Substitutions in a Minibinder Against a Bacterial Polyphenol Oxidase

The target is polyphenol oxidase from a Syntrophomonadaceae bacterium.

Target sequence: MVTQSPGVYLISFYADCVPVYFYDPDNRAVGMAHCGWKGTMGRIATRTLDVLQKAYGSRAGRVQVFIGPGIGPCCFQIQPDLVMKVNAEFSSLHDIITYSGKGFYTWDLQETNRQLLTAAGVEASHISTCALCTACHTDLFYSHRREKGKTGRMGALIGIEY

Starting minibinder sequence: MKLRAYFIQGLSEEDVSIAKDSFDDEDDVEIMHFRVSEELFEEILKIVREGRKKNKKSKKAKALSNMFKNIKKMFSSDNVEVDFDVI

The two are predicted to dock like this:
């Protein structure tokens, strides 16, 4: 989702997925991407950047990005079939899958999206990531993985005031 | 110009359901993404702030707030006021 309209706010409710905030100071535009595992496989963060560029003339090197709290690589276990898909889709990326030693693999959604955005031209110094895992910190966050579906939501909001 | 960005630390399932029912368009309801007016945005903030009084809040919330101070600084530029807070 993107907007340039003052008084219009983008909102996402989530548990464990990764919200990605976009701010273009040059064109006074904002974006929000919901980067769950499906959204990440579909490159929703770079698609959101593309929409900013096409709709508003945003320049990737000028856009500011915040990758918000989500499930971390310490907790996001995935099955071997998804590991193969991730490695095939993101073969140019580095250190996004970790072997946990008990036959389990974990996927770093935050780092995957960060690397995809830098490959798309976002300056690394313009990306901040909240590395707190939502599943590890249920005192701070709701987590669908940890609390098994009966949980509240976090929210991510961005907009430009009138 | 003022940029307003927030991270809502927690909404109960009840509070999420109430906010969801306030939307006229159900596009992206499964993904939980919405474009909202300023009036609805302020109503959502009111719900969140009332829930914060009733919901537990860990002492680690201060550490999370400090992290958001750094992000606020990153998003700040000439002639742009920025709110970037945990609520």

All structures and binding outcomes described here are computational predictions, not measurements.

The first design changes the binder's S to T at position 37 and F to L at position 41. Predicted binding is about the same as for the starting sequence, which remains the reference, the best design so far. Leucine keeps the ring's contacts with target Y9 and L157, while threonine, like serine, only grazes the target.

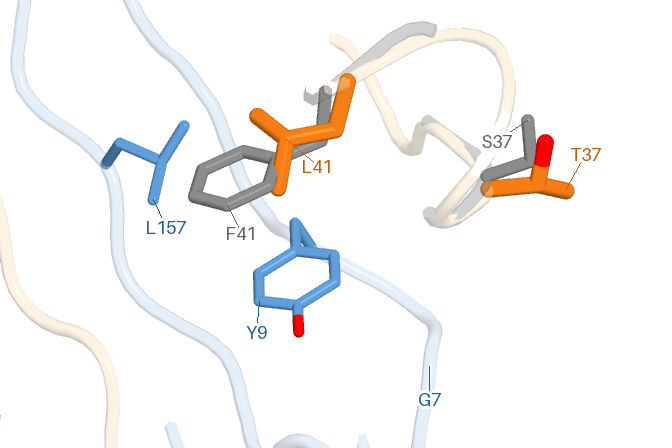
S to T at position 37 and F to L at position 41 near target G7, Y9 and L157, with old side chains gray, new ones orange and target residues blue. Here and below, any dashes link polar atoms that lie close in one sampled model; the description keeps to bonds found in a majority of the models.

Substituting Q to H at position 9, L to I at position 11 and H to E at position 33 leaves predicted binding essentially unchanged. Positions 9 and 11 keep their hydrogen bonds to the target backbone, and E33 lies against target M1 and H34, as histidine does. The reference stands.

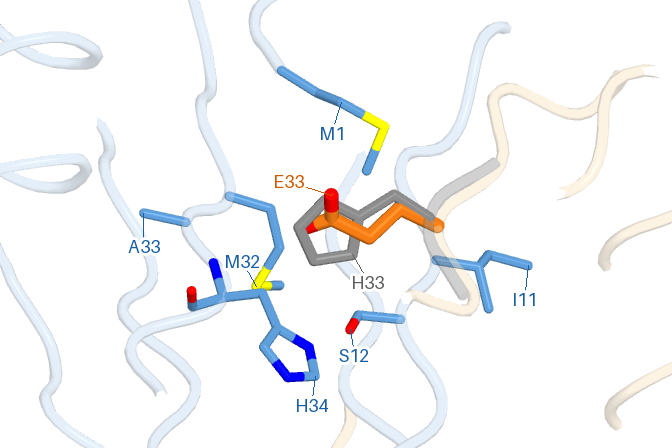
H to E at position 33, with target M1, S12 and H34.

The next design combines E to K at position 13, A to V at position 19 and E to I at position 38. It is predicted to be neutral and is set aside. Isoleucine removes a negative charge beside target E161, but lysine gives up a hydrogen bond to target T151, so the effects may cancel.

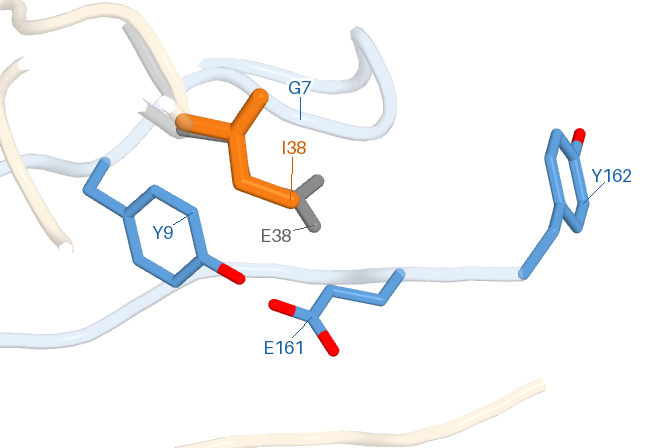
E to I at position 38, with target G7, Y9 and E161.

With R to V at position 4, Y to V at position 6 and I to Q at position 31, predicted binding is weaker, and the reference is retained. The variant cannot be placed reliably on the target. In the reference, R4 forms a salt bridge with target E161 and Y6 rests on target L157; valine lacks the charge for the former and may be too short for the latter.

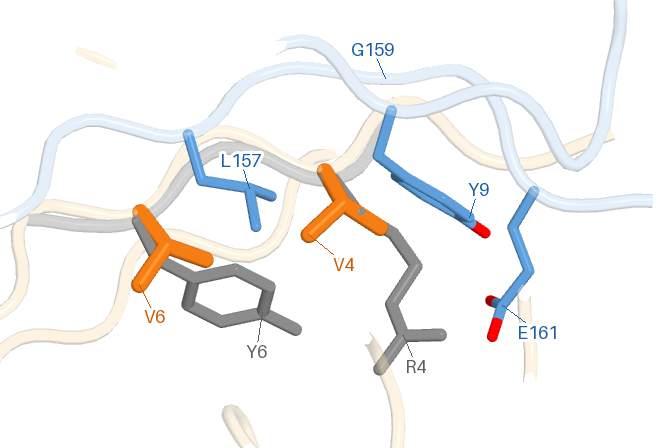
R to V at position 4 and Y to V at position 6, with target Y9, L157 and E161.

Changing D to H at position 15, M to D at position 32 and E to R at position 38 is predicted to stabilize the complex, and this design becomes the reference. Arginine turns the like-charge pairing with target E161 into a salt bridge. That is a plausible cause, although D32 also gains contact with target F13. H15 makes no lasting contact.

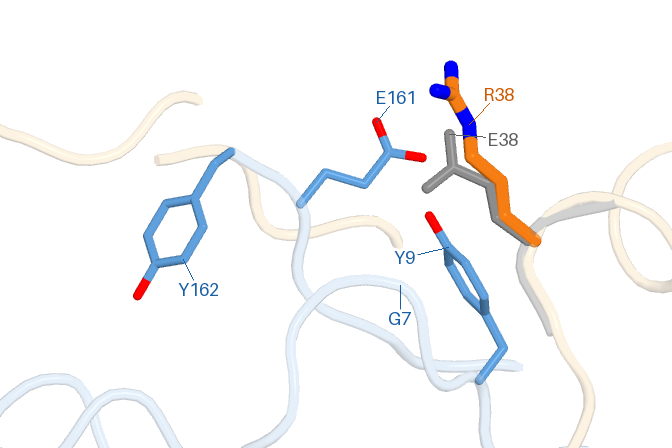
E to R at position 38, with target G7, Y9 and E161.

A design with L to E at position 3 and K to L at position 20 has far weaker predicted binding and is discarded. No dependable bound arrangement emerges. Binder K20 has no steady partner in the reference, whereas L3 sits against target Y23 and I158, so a carboxylate in that hydrophobic patch is the likelier cause.

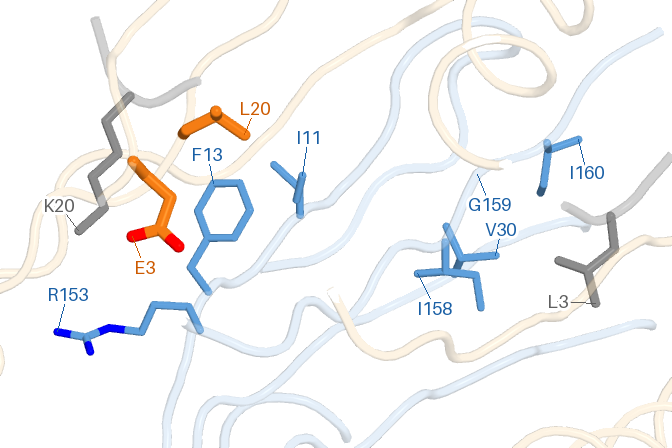
L to E at position 3 and K to L at position 20, overlaid on the reference pose with target F13, V30 and I158.

Together, F to P at position 7, F to A at position 34 and I to Q at position 71 are predicted to destabilize the complex greatly, and none is kept. The binder's placement becomes uncertain. Proline could distort the first strand, which pairs with the target backbone; alanine removes a ring from target I11 and F13; and glutamine brings a polar group to target F66.

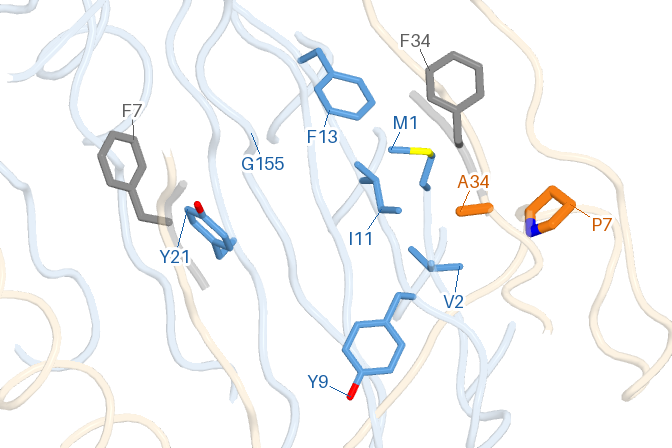
F to P at position 7 and F to A at position 34, with target I11, F13, Y21 and G155.

The next design carries G to L at position 10, L to S at position 11 and F to W at position 75. Predicted binding is stronger, making it the new reference. L10 takes over from L11 both the contact with target F13 and the backbone hydrogen bond to target R153. Tryptophan keeps the contacts with target Y23, Q64 and V65 and also reaches F66. Either change could improve hydrophobic burial.

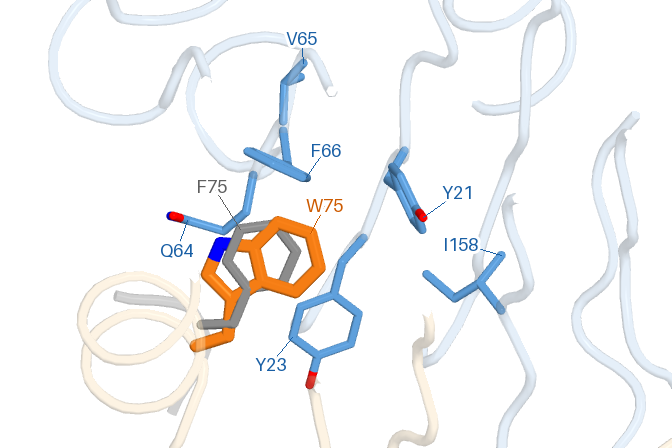
F to W at position 75, with target Y23, Q64, V65 and F66.

Introducing F to L at position 7, F to Y at position 34 and N to G at position 55 makes little difference to predicted binding, and the reference holds. L7 still meets target P69 and M154, and Y34 still meets target F13. Glycine forfeits a hydrogen bond to target Y142 at no evident net cost.

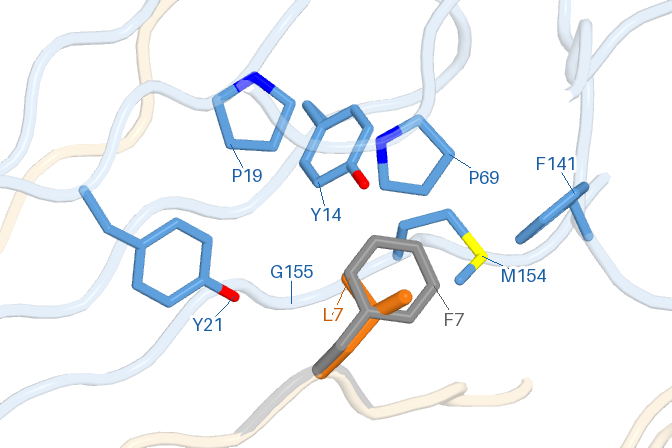
F to L at position 7, with target Y14, P69, F141 and M154.

For S to N at position 37, K to L at position 60 and M to F at position 67, predicted stability is again similar, and nothing is carried forward. The binder's third helix mostly trades partners: position 60 shifts from target D139 to L140 and F141, while position 67 leaves target L132 and gains F66, S128 and T129.

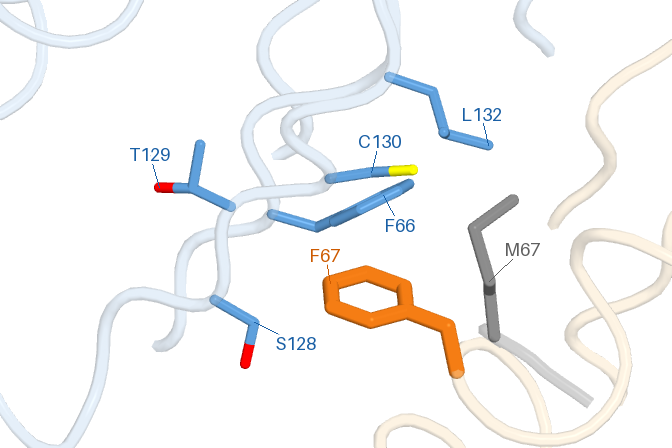
M to F at position 67, with target F66, S128, T129, C130 and L132.

Combining D to L at position 32, V to L at position 36 and M to F at position 74 sharply weakens predicted binding, so the design is dropped. No reliable complex is available to explain why. L32 cannot make aspartate's side-chain hydrogen bond to target H34, and L36 lacks the beta branching that suits a strand, but the bulkier F74 may also contribute.

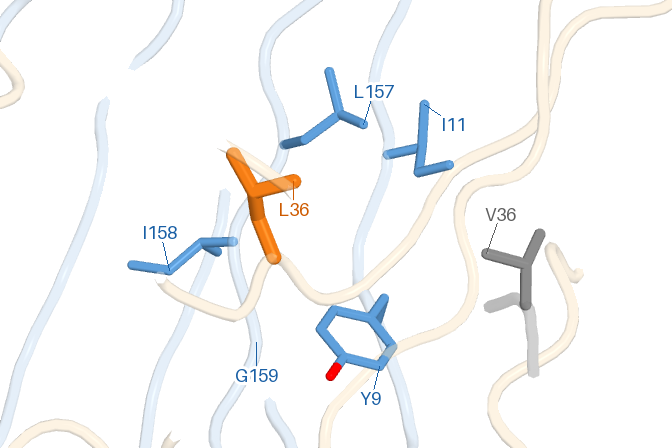
V to L at position 36, overlaid on the reference pose with target Y9, I11 and L157.

A design with D to G at position 32, R to E at position 35 and V to I at position 36 is predicted to bind about as well as the reference, which stays. I36 preserves valine's contacts with target Y9 and I11. The hydrogen bonds from D32 to target H34 and from R35 to target V2 disappear, so losing the former is unlikely by itself to explain the preceding result.

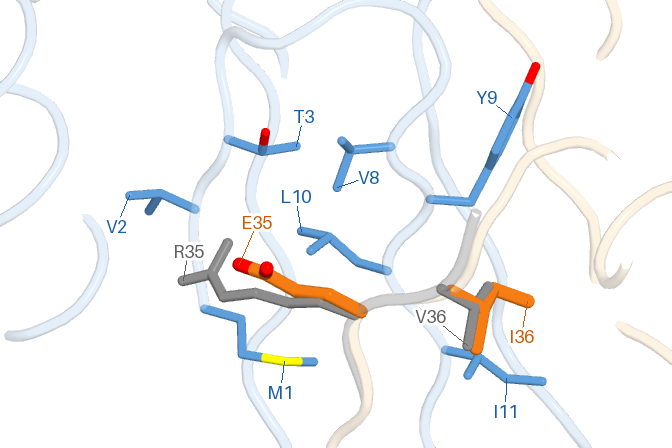
R to E at position 35 and V to I at position 36, with target V2, V8, Y9 and I11.

Pairing V to I at position 36 with K to A at position 60 is predicted to stabilize the complex, and both enter the reference. I36 again lies against target Y9 and I11, while position 60 moves from target D139 to H137. Binder F7 also gains target P19 and A156. It does so in the preceding design too, so the benefit may depend on A60 or on retaining D32 and R35.

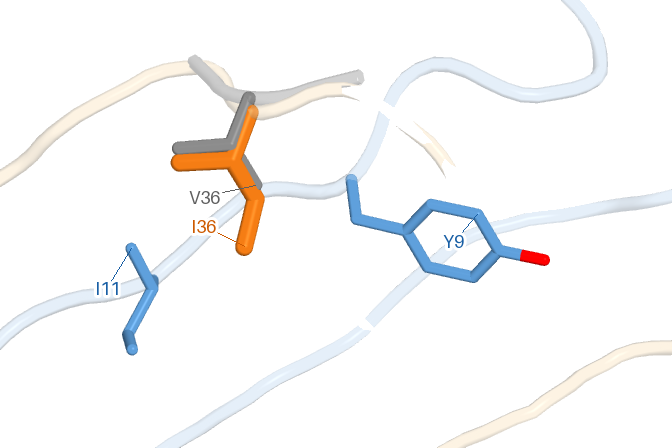
V to I at position 36, with target Y9 and I11.

The substitutions F to Y at position 7, R to K at position 38 and F to Y at position 41 leave predicted binding much as it is and are not adopted. Both tyrosines keep most or all of the phenylalanine contacts. K38 lacks the salt bridge to target E161, which suggests that this bridge is dispensable here.

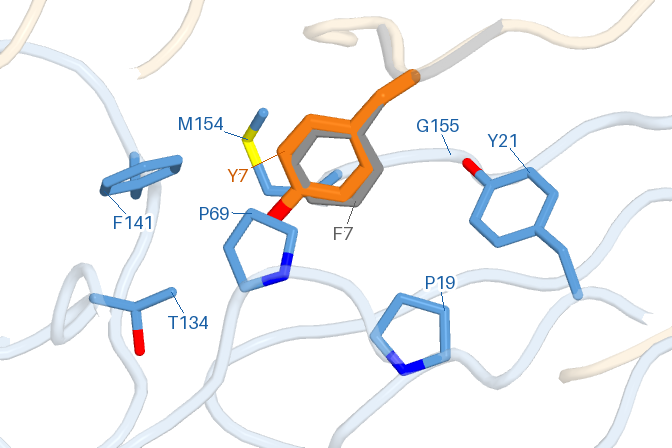
F to Y at position 7, with target P19, P69, F141 and M154.

With S to L at position 12, F to M at position 34 and A to H at position 61, predicted binding is stronger, and the design becomes the reference. L12 touches target T151 as well as K150. H61 stays against target L140, which binder Q9 and A60 now also contact. M34 keeps target F13 but loses side-chain contact with I11, so the gain may arise at the other positions.

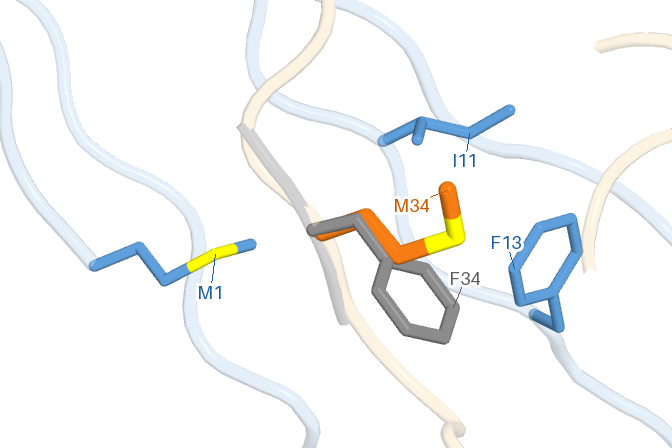
F to M at position 34, with target M1, I11 and F13.

Changing Y to V at position 6, F to L at position 7 and I to F at position 71 is predicted to destabilize the complex severely, and the reference is kept. V6 retains its backbone hydrogen bonds but no longer rests on target L157. L7 loses target P19, F141 and A156 while gaining Y14, and F71 keeps isoleucine's partners. Because L7 is tolerated earlier and both designs containing V6 fare worse, valine is the leading suspect, though it is never tested alone.

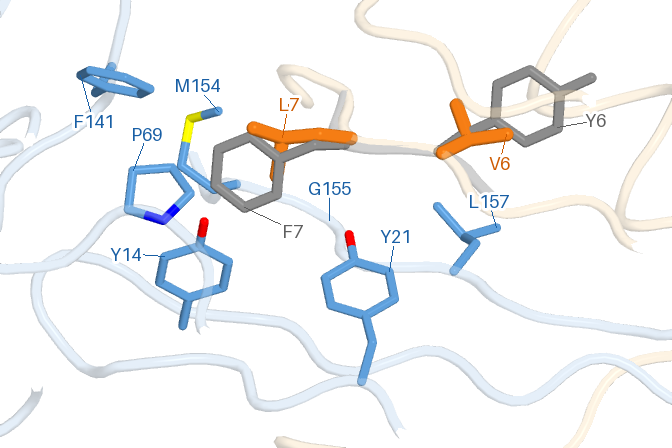
Y to V at position 6 and F to L at position 7, with target Y21, P69, F141 and L157.

A design with Y to F at position 6, M to F at position 34 and F to A at position 41 shows no clear change in predicted binding and does not replace the reference. F6 reproduces tyrosine's contacts, implying that the hydroxyl is unnecessary. F34 regains packing against target I11, perhaps offsetting the loss of target L157 at position 41.

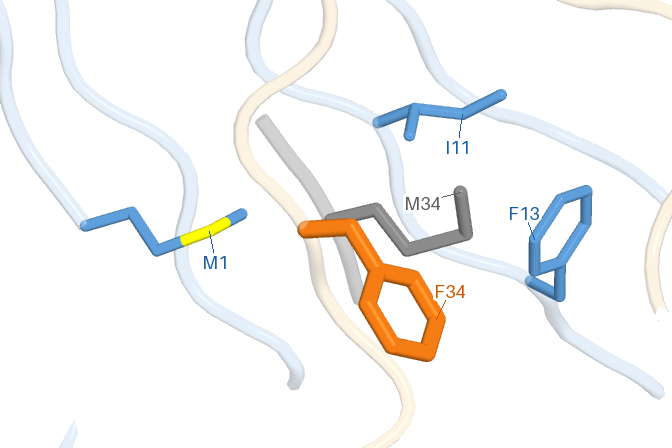
M to F at position 34, with target M1, I11 and F13.

The best design overall is the one that introduces L12, M34 and H61, and it inherits L10, S11, H15, D32, I36, R38, A60 and W75. Its interface is modelled with confidence, and its predicted binding is far stronger than that of the starting minibinder.

Final sequence: MKLRAYFIQLSLEEHVSIAKDSFDDEDDVEIDHMRISRELFEEILKIVREGRKKNKKSKAHKALSNMFKNIKKMWSSDNVEVDFDVI

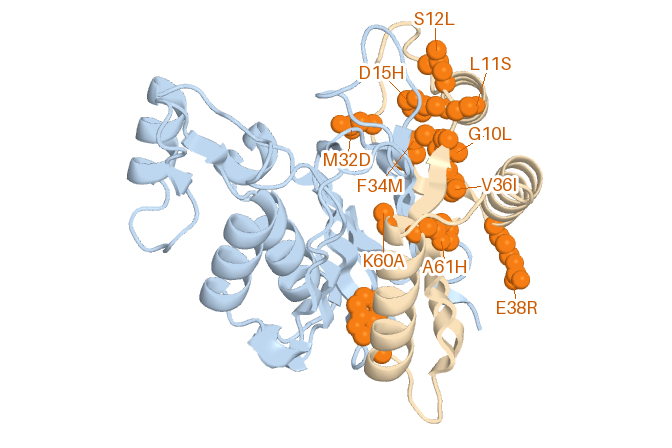
The final complex, with the target pale blue, the binder pale orange and side chains that differ from the start as orange spheres.

The predictions favor a binder whose first strand pairs with target R153 to E161 and whose second strand, with its flanking residues, pairs with target G7 to F13. Hydrophobic side chains accompany this backbone pairing: leucine at binder position 3, an aromatic ring at 6, a ring or leucine at 7, methionine or a ring at 34, and isoleucine or valine at 36. Leucine at 10 or 11 covers target F13, while binder I71 and W75 cover target F66. The favored combinations also include leucine at 12, alanine at 60, histidine at 61 and arginine at 38, opposite target E161.

The predictions disfavor designs with a negative charge at binder position 3, valine at 4 and 6, proline at 7, alanine at 34, leucine at 36, or glutamine or phenylalanine at 71. Each of these occurs alongside other substitutions, so the individual warnings are inferences, but every design with weaker predicted binding alters a hydrophobic contact on one of the two pairing strands.